Biochemist: The target is a DUF4440 domain-containing protein from Pseudomonadota: MKDEDITAYIRELSQRKFRWKTGRNVDLVEDLFDDAMEFIHITGHESSKAEWIAEMRSGRFIYERITPKCEPTVKQVGNTAILDGRALFDVNMRGVRATFDIGYTEVYELKDGKWKLVSLKTHPY
The starting design is a 65-residue minibinder: QENVDDLIRVLRKLIRILGDDDRELAEAAMRVIRAVRDDKDPERRRKILRQMIFIVMERLGLDPF
Where do they meet?

Structural biologist: The binder's first helix lies against target R94, V96 and A98, and its third against I42, M93 and F100. Its tail ends in F65, among target F61, F89, F100 and I102. Every structure and outcome here is computed, and none is measured.

Biochemist: What do E58D and D63N do?

Structural biologist: The pair comes out ahead in the prediction and becomes the parent sequence. In helix 3, the shorter D58 touches target T43 but loses the hydrogen bond to it. In the tail, neutral N63 still bonds to target H41, now through its backbone. Neither edit can be credited separately.

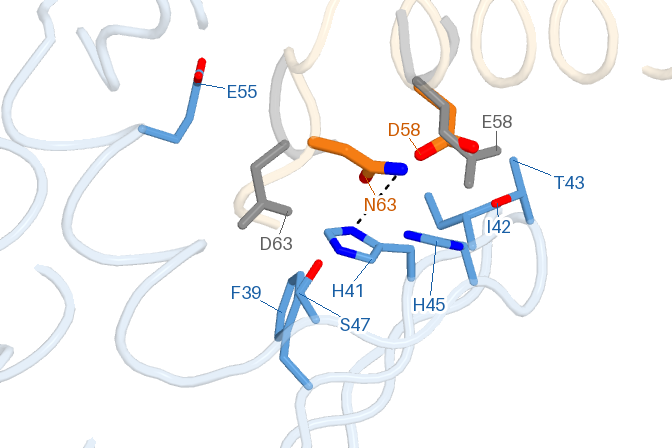
D63N and E58D near target H41, T43 and H45, with old side chains gray, new ones orange and target residues blue. Dashes in these pictures mark polar contacts in a single prediction; the text counts only contacts that most of the models share.

Biochemist: And E2Q, near the N-terminus?

Structural biologist: It scores above the parent sequence and is carried forward. E2 only touches target T99, whereas Q2 hydrogen-bonds to its backbone. Shedding a negative charge near target D101 may also help.

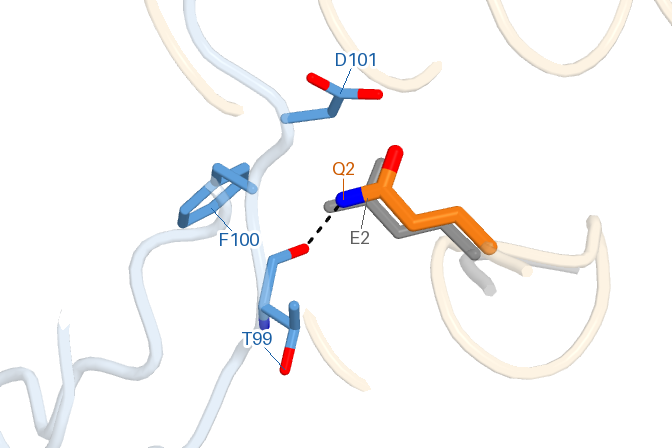
E2Q beside target T99, F100 and D101.

Biochemist: What about I17Q, L62Y and F65L together?

Structural biologist: They come out far behind, with no reliable placement on the target. The edits alter I17's contact with target R94, L62's with R60, F61 and R94, and F65's hydrophobic seat, so the cause is unclear.

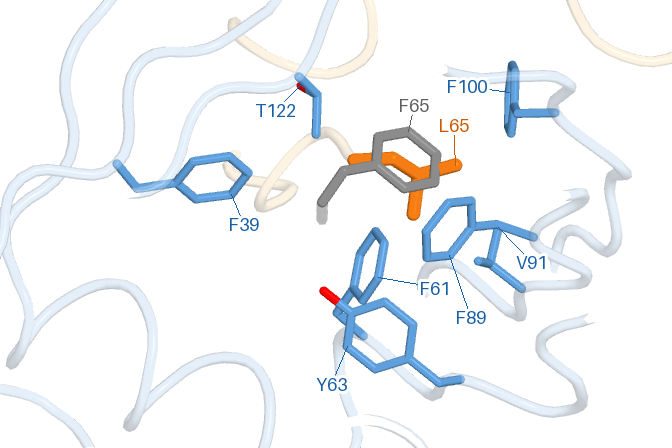
F65L with target F61, F89 and F100.

Biochemist: And F65L alone?

Structural biologist: It scores below the parent sequence. Phenylalanine nestles among target I42, F89, F100 and I102, while leucine only grazes F89 and nearby residues. In this version of the tail, the smaller side chain seems poorly seated.

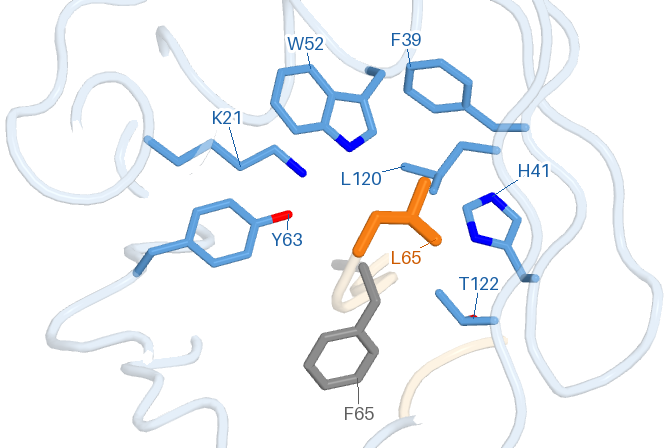
F65L with target F39, H41, Y63 and T122.

Biochemist: How do R50P, L62V and F65N fare?

Structural biologist: Far behind, and the complex is too uncertain to read. R50's hydrogen bond to the target Y125 backbone needs its long side chain, proline can disrupt helix 3, valine shortens position 62, and asparagine makes position 65 polar. Any could contribute.

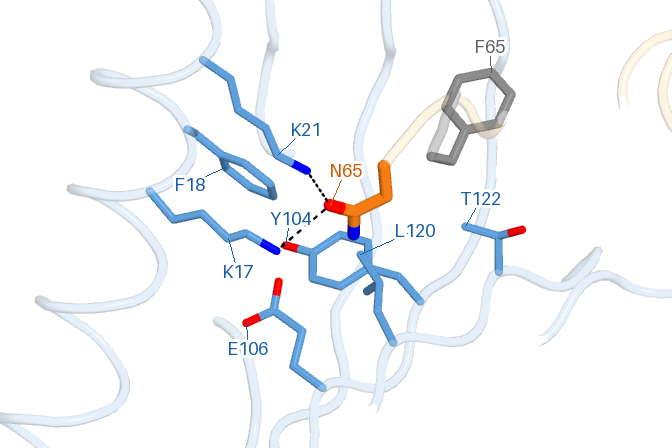
F65N with target K21, L120 and T122.

Biochemist: Suppose we combine I17Q, L62Y and P64G?

Structural biologist: That design comes out ahead and is the new parent sequence. Q17 trades contact with target R94 for a hydrogen bond to the M93 backbone. Y62 keeps leucine's contacts with target R60 and F61, adds M93 and hydrogen-bonds to R94. G64 gives up proline's firmer contact with target F61, but may let the tail settle, since binder L60, N63 and F65 gain backbone hydrogen bonds. The credit belongs to the set.

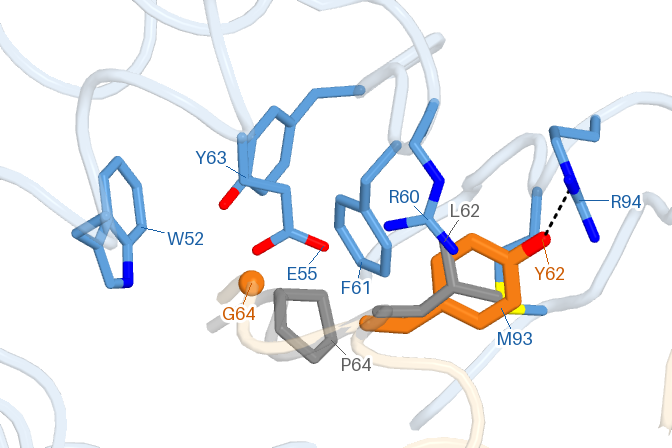
L62Y and P64G with target R60, F61, M93 and R94.

Biochemist: What happens with Y62Q?

Structural biologist: It falls far below the parent sequence. Glutamine still reaches target M93 and R94, but loses R60, F61 and the hydrogen bond to R94. The broad ring probably bridges these residues as a slender amide cannot.

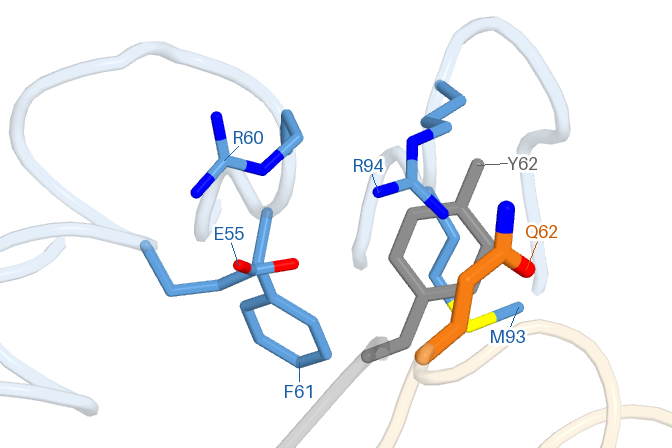
Y62Q with target R60, F61, M93 and R94.

Biochemist: And F65L on this parent sequence?

Structural biologist: The prediction is about level, so F65 stays. Leucine loses target I42 and I102 but holds F61, F89 and F100, and its backbone bonds to T122. Unlike before, it sits well, perhaps because the altered tail can adjust.

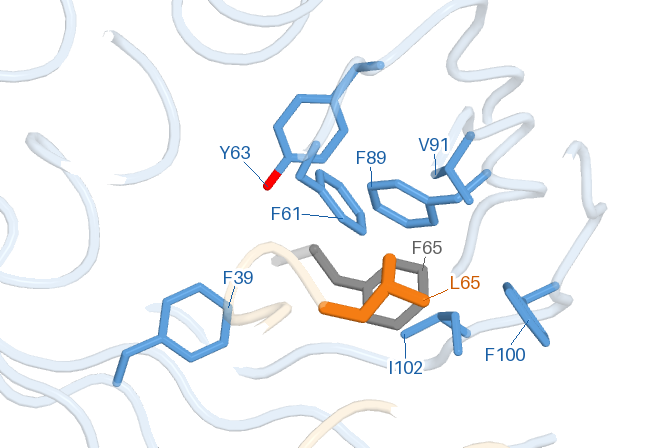
F65L among target F61, F89, F100 and I102.

Biochemist: What about Q17L with F65V?

Structural biologist: They score far below the parent sequence. L17 cannot make glutamine's hydrogen bond and only brushes target M93 and V96. V65 keeps target F61 and F89 but loses F100 and I102. Valine may be too small, though either edit could be responsible.

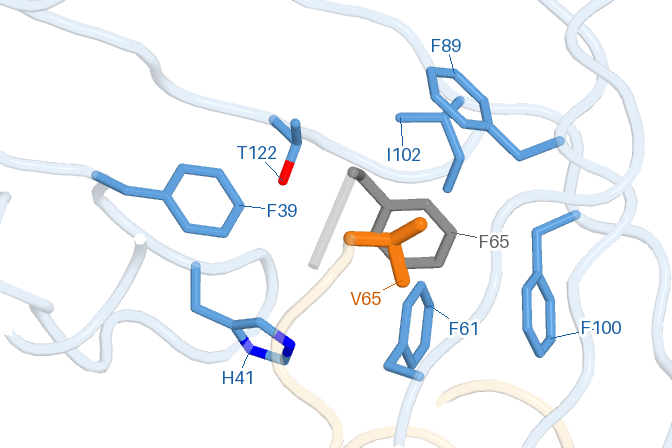
F65V among target F61, F89, F100 and I102.

Biochemist: And Q17N, M57L and G64L?

Structural biologist: That combination lands far behind. The shorter N17 bonds to target R94 instead of the M93 backbone, and L57 keeps M93 but loses F100. L64 gains contact with target W52, E55 and M56, yet binder L14 leaves M93 and V96. Added contact in one place need not improve the whole.

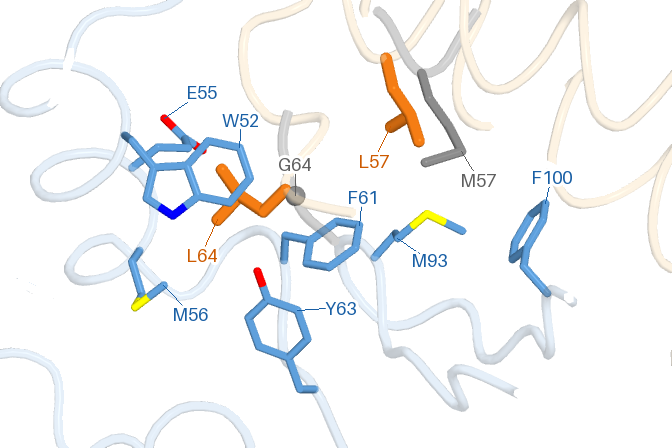
G64L and M57L with target W52, E55, M93 and F100.

Biochemist: What does Q17Y do by itself?

Structural biologist: It comes out behind. Tyrosine rests against target R94 and V96 and bonds to the R94 backbone, replacing glutamine's bond to M93. That switch may matter, but the contacts don't clearly explain the drop.

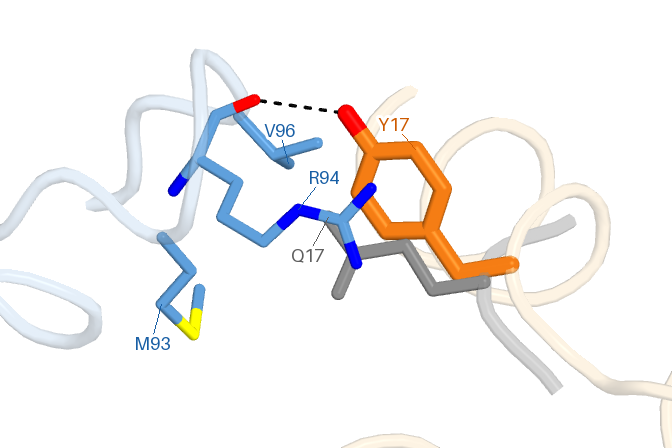
Q17Y beside target M93, R94 and V96.

Biochemist: How about V10K, L60P and F65H?

Structural biologist: The design scores far below the parent sequence, with no dependable binding arrangement. Lysine puts a charge where V10 meets target A98, proline may distort the end of helix 3 where L60 bonds to target R60, and histidine brings polarity to F65's hydrophobic pocket. Their effects can't be separated.

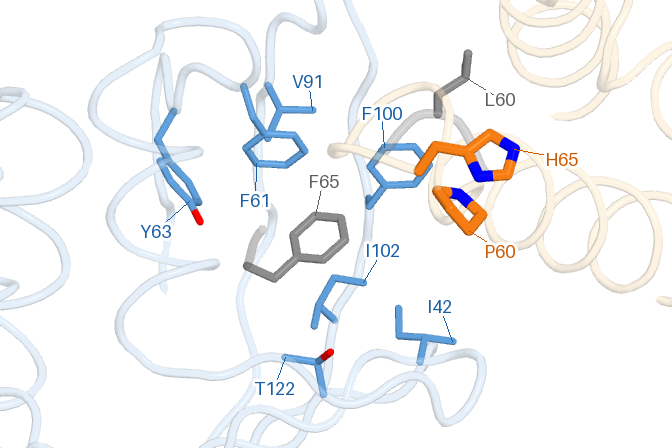
F65H and L60P laid onto the parent sequence's pose, with target F61, F100 and I102.

Biochemist: And F54E, in helix 3?

Structural biologist: It comes out far behind, and the binder finds no convincing position. F54 covers target I42, F100 and P124. Burying a carboxylate against that nonpolar patch is probably costly.

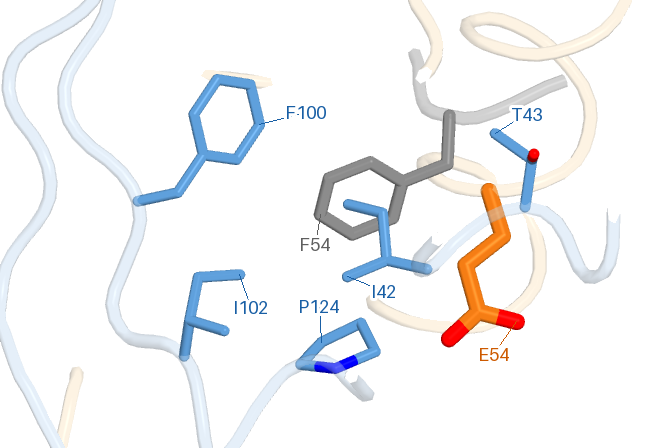
F54E with target I42, F100 and P124.

Biochemist: What comes of K13M with G61Q?

Structural biologist: A large drop in the prediction. M13 keeps lysine's contact with target V96 and adds M93, but Q61 loses glycine's backbone bond to target R60, and the helix 1 contacts shift. Glycine may permit a turn out of helix 3 that glutamine resists, although neither edit is isolated.

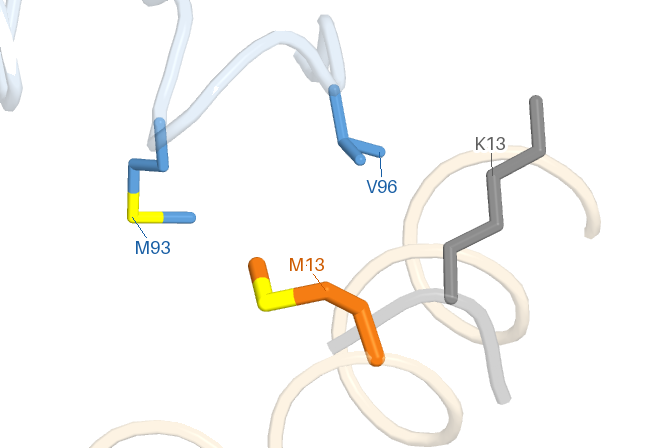
K13M beside target M93 and V96.

Biochemist: And K13P?

Structural biologist: It scores far below the parent sequence, leaving no trustworthy complex. K13 lies against target V96 from within helix 1. Proline lacks the backbone NH a helix needs, so it likely distorts that binding surface.

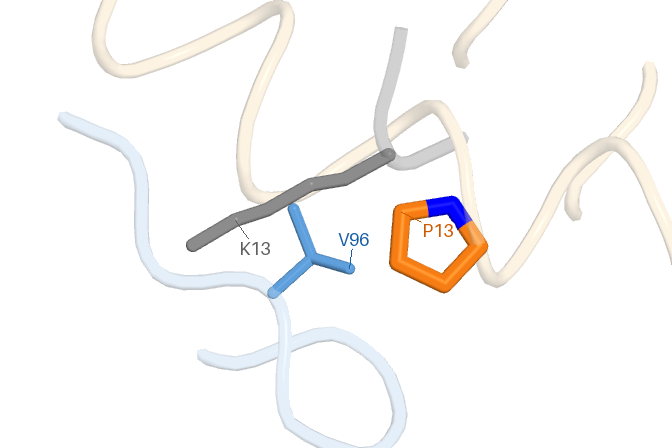
K13P laid onto the parent sequence's pose, beside target V96.

Biochemist: What about K13I, L14I and N63F?

Structural biologist: They come out far behind. I13 still meets target V96, but I14 loses leucine's hold on M93 and V96, perhaps because it branches closer to the backbone. F63 reaches target H41, H45 and W52, giving up N63's backbone bonds to W52 and E55. Either loss could matter.

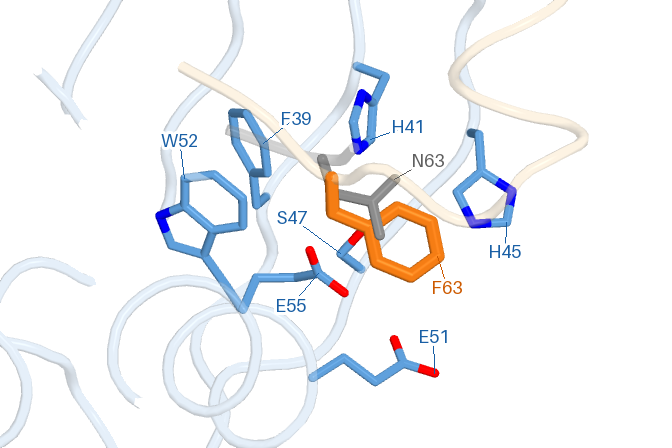
N63F with target H41, H45, W52 and E55.

Biochemist: How do M52K, Y62D and F65L compare?

Structural biologist: Far below the parent sequence. Binder position 52 has no lasting target contact either way. D62 forms a salt bridge with target R94 but loses R60, while L65 keeps F61, F89 and F100. Since F65L alone is level here, suspicion falls on losing the tyrosine, though M52K could affect the fold.

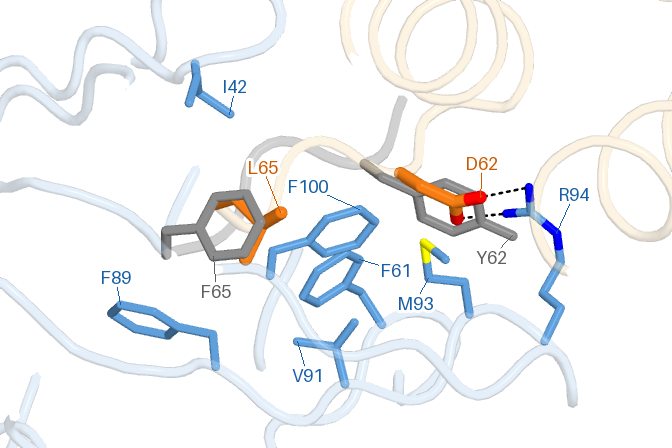
F65L and Y62D with target F61, F89, R94 and F100.

Biochemist: And F54M with Y62R?

Structural biologist: They finish far behind, without a credible docking position. Methionine replaces the ring against target I42, F100 and P124, and arginine brings positive charge toward target R60 and R94. Both are plausible causes.

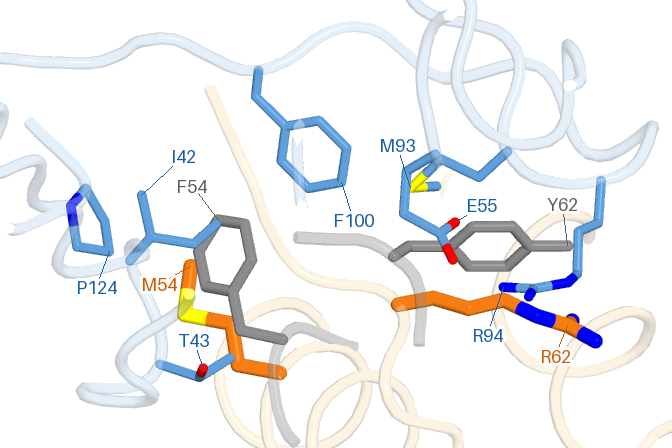
F54M and Y62R with target I42, R94, F100 and P124.

Biochemist: Which design is best overall?

Structural biologist: The one carrying E2Q, I17Q, E58D, L62Y, D63N and P64G. It scores far above the start, with a confidently predicted interface: QQNVDDLIRVLRKLIRQLGDDDRELAEAAMRVIRAVRDDKDPERRRKILRQMIFIVMDRLGYNGF

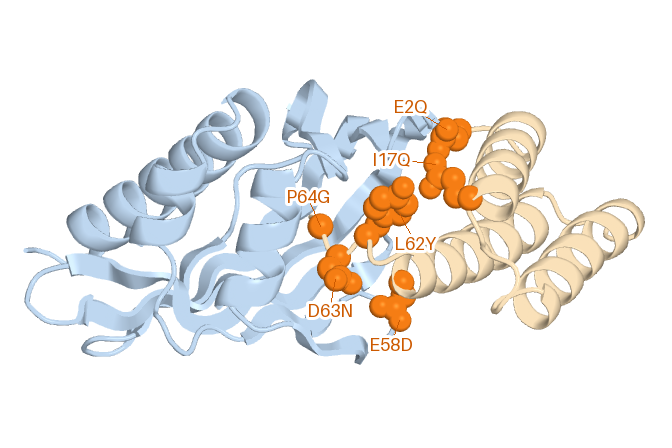
The final complex, target pale blue and binder pale orange, with side chains that differ from the start as orange spheres.

Biochemist: So what does this target want from a binder?

Structural biologist: The predictions favor a hydrophobic core, with binder F54 against target I42, F100 and P124, supported by I53 and M57. Position 65 suits a large nonpolar residue among target F61, F89 and F100: phenylalanine, or leucine in the right context. Position 62 favors tyrosine, spanning target R60, F61, M93 and R94.

In helix 1, the favored design sets V10, K13 and L14 along target M93, V96 and A98, with Q17 bonding to the M93 backbone. Glutamine is preferred to glutamate at position 2. D58, N63 and the tail glycines belong to that design too, though their individual value is unresolved.

The predictions argue against an acid at binder position 54, proline within helix 1, tyrosine at 17 and replacing Y62 with a smaller polar residue.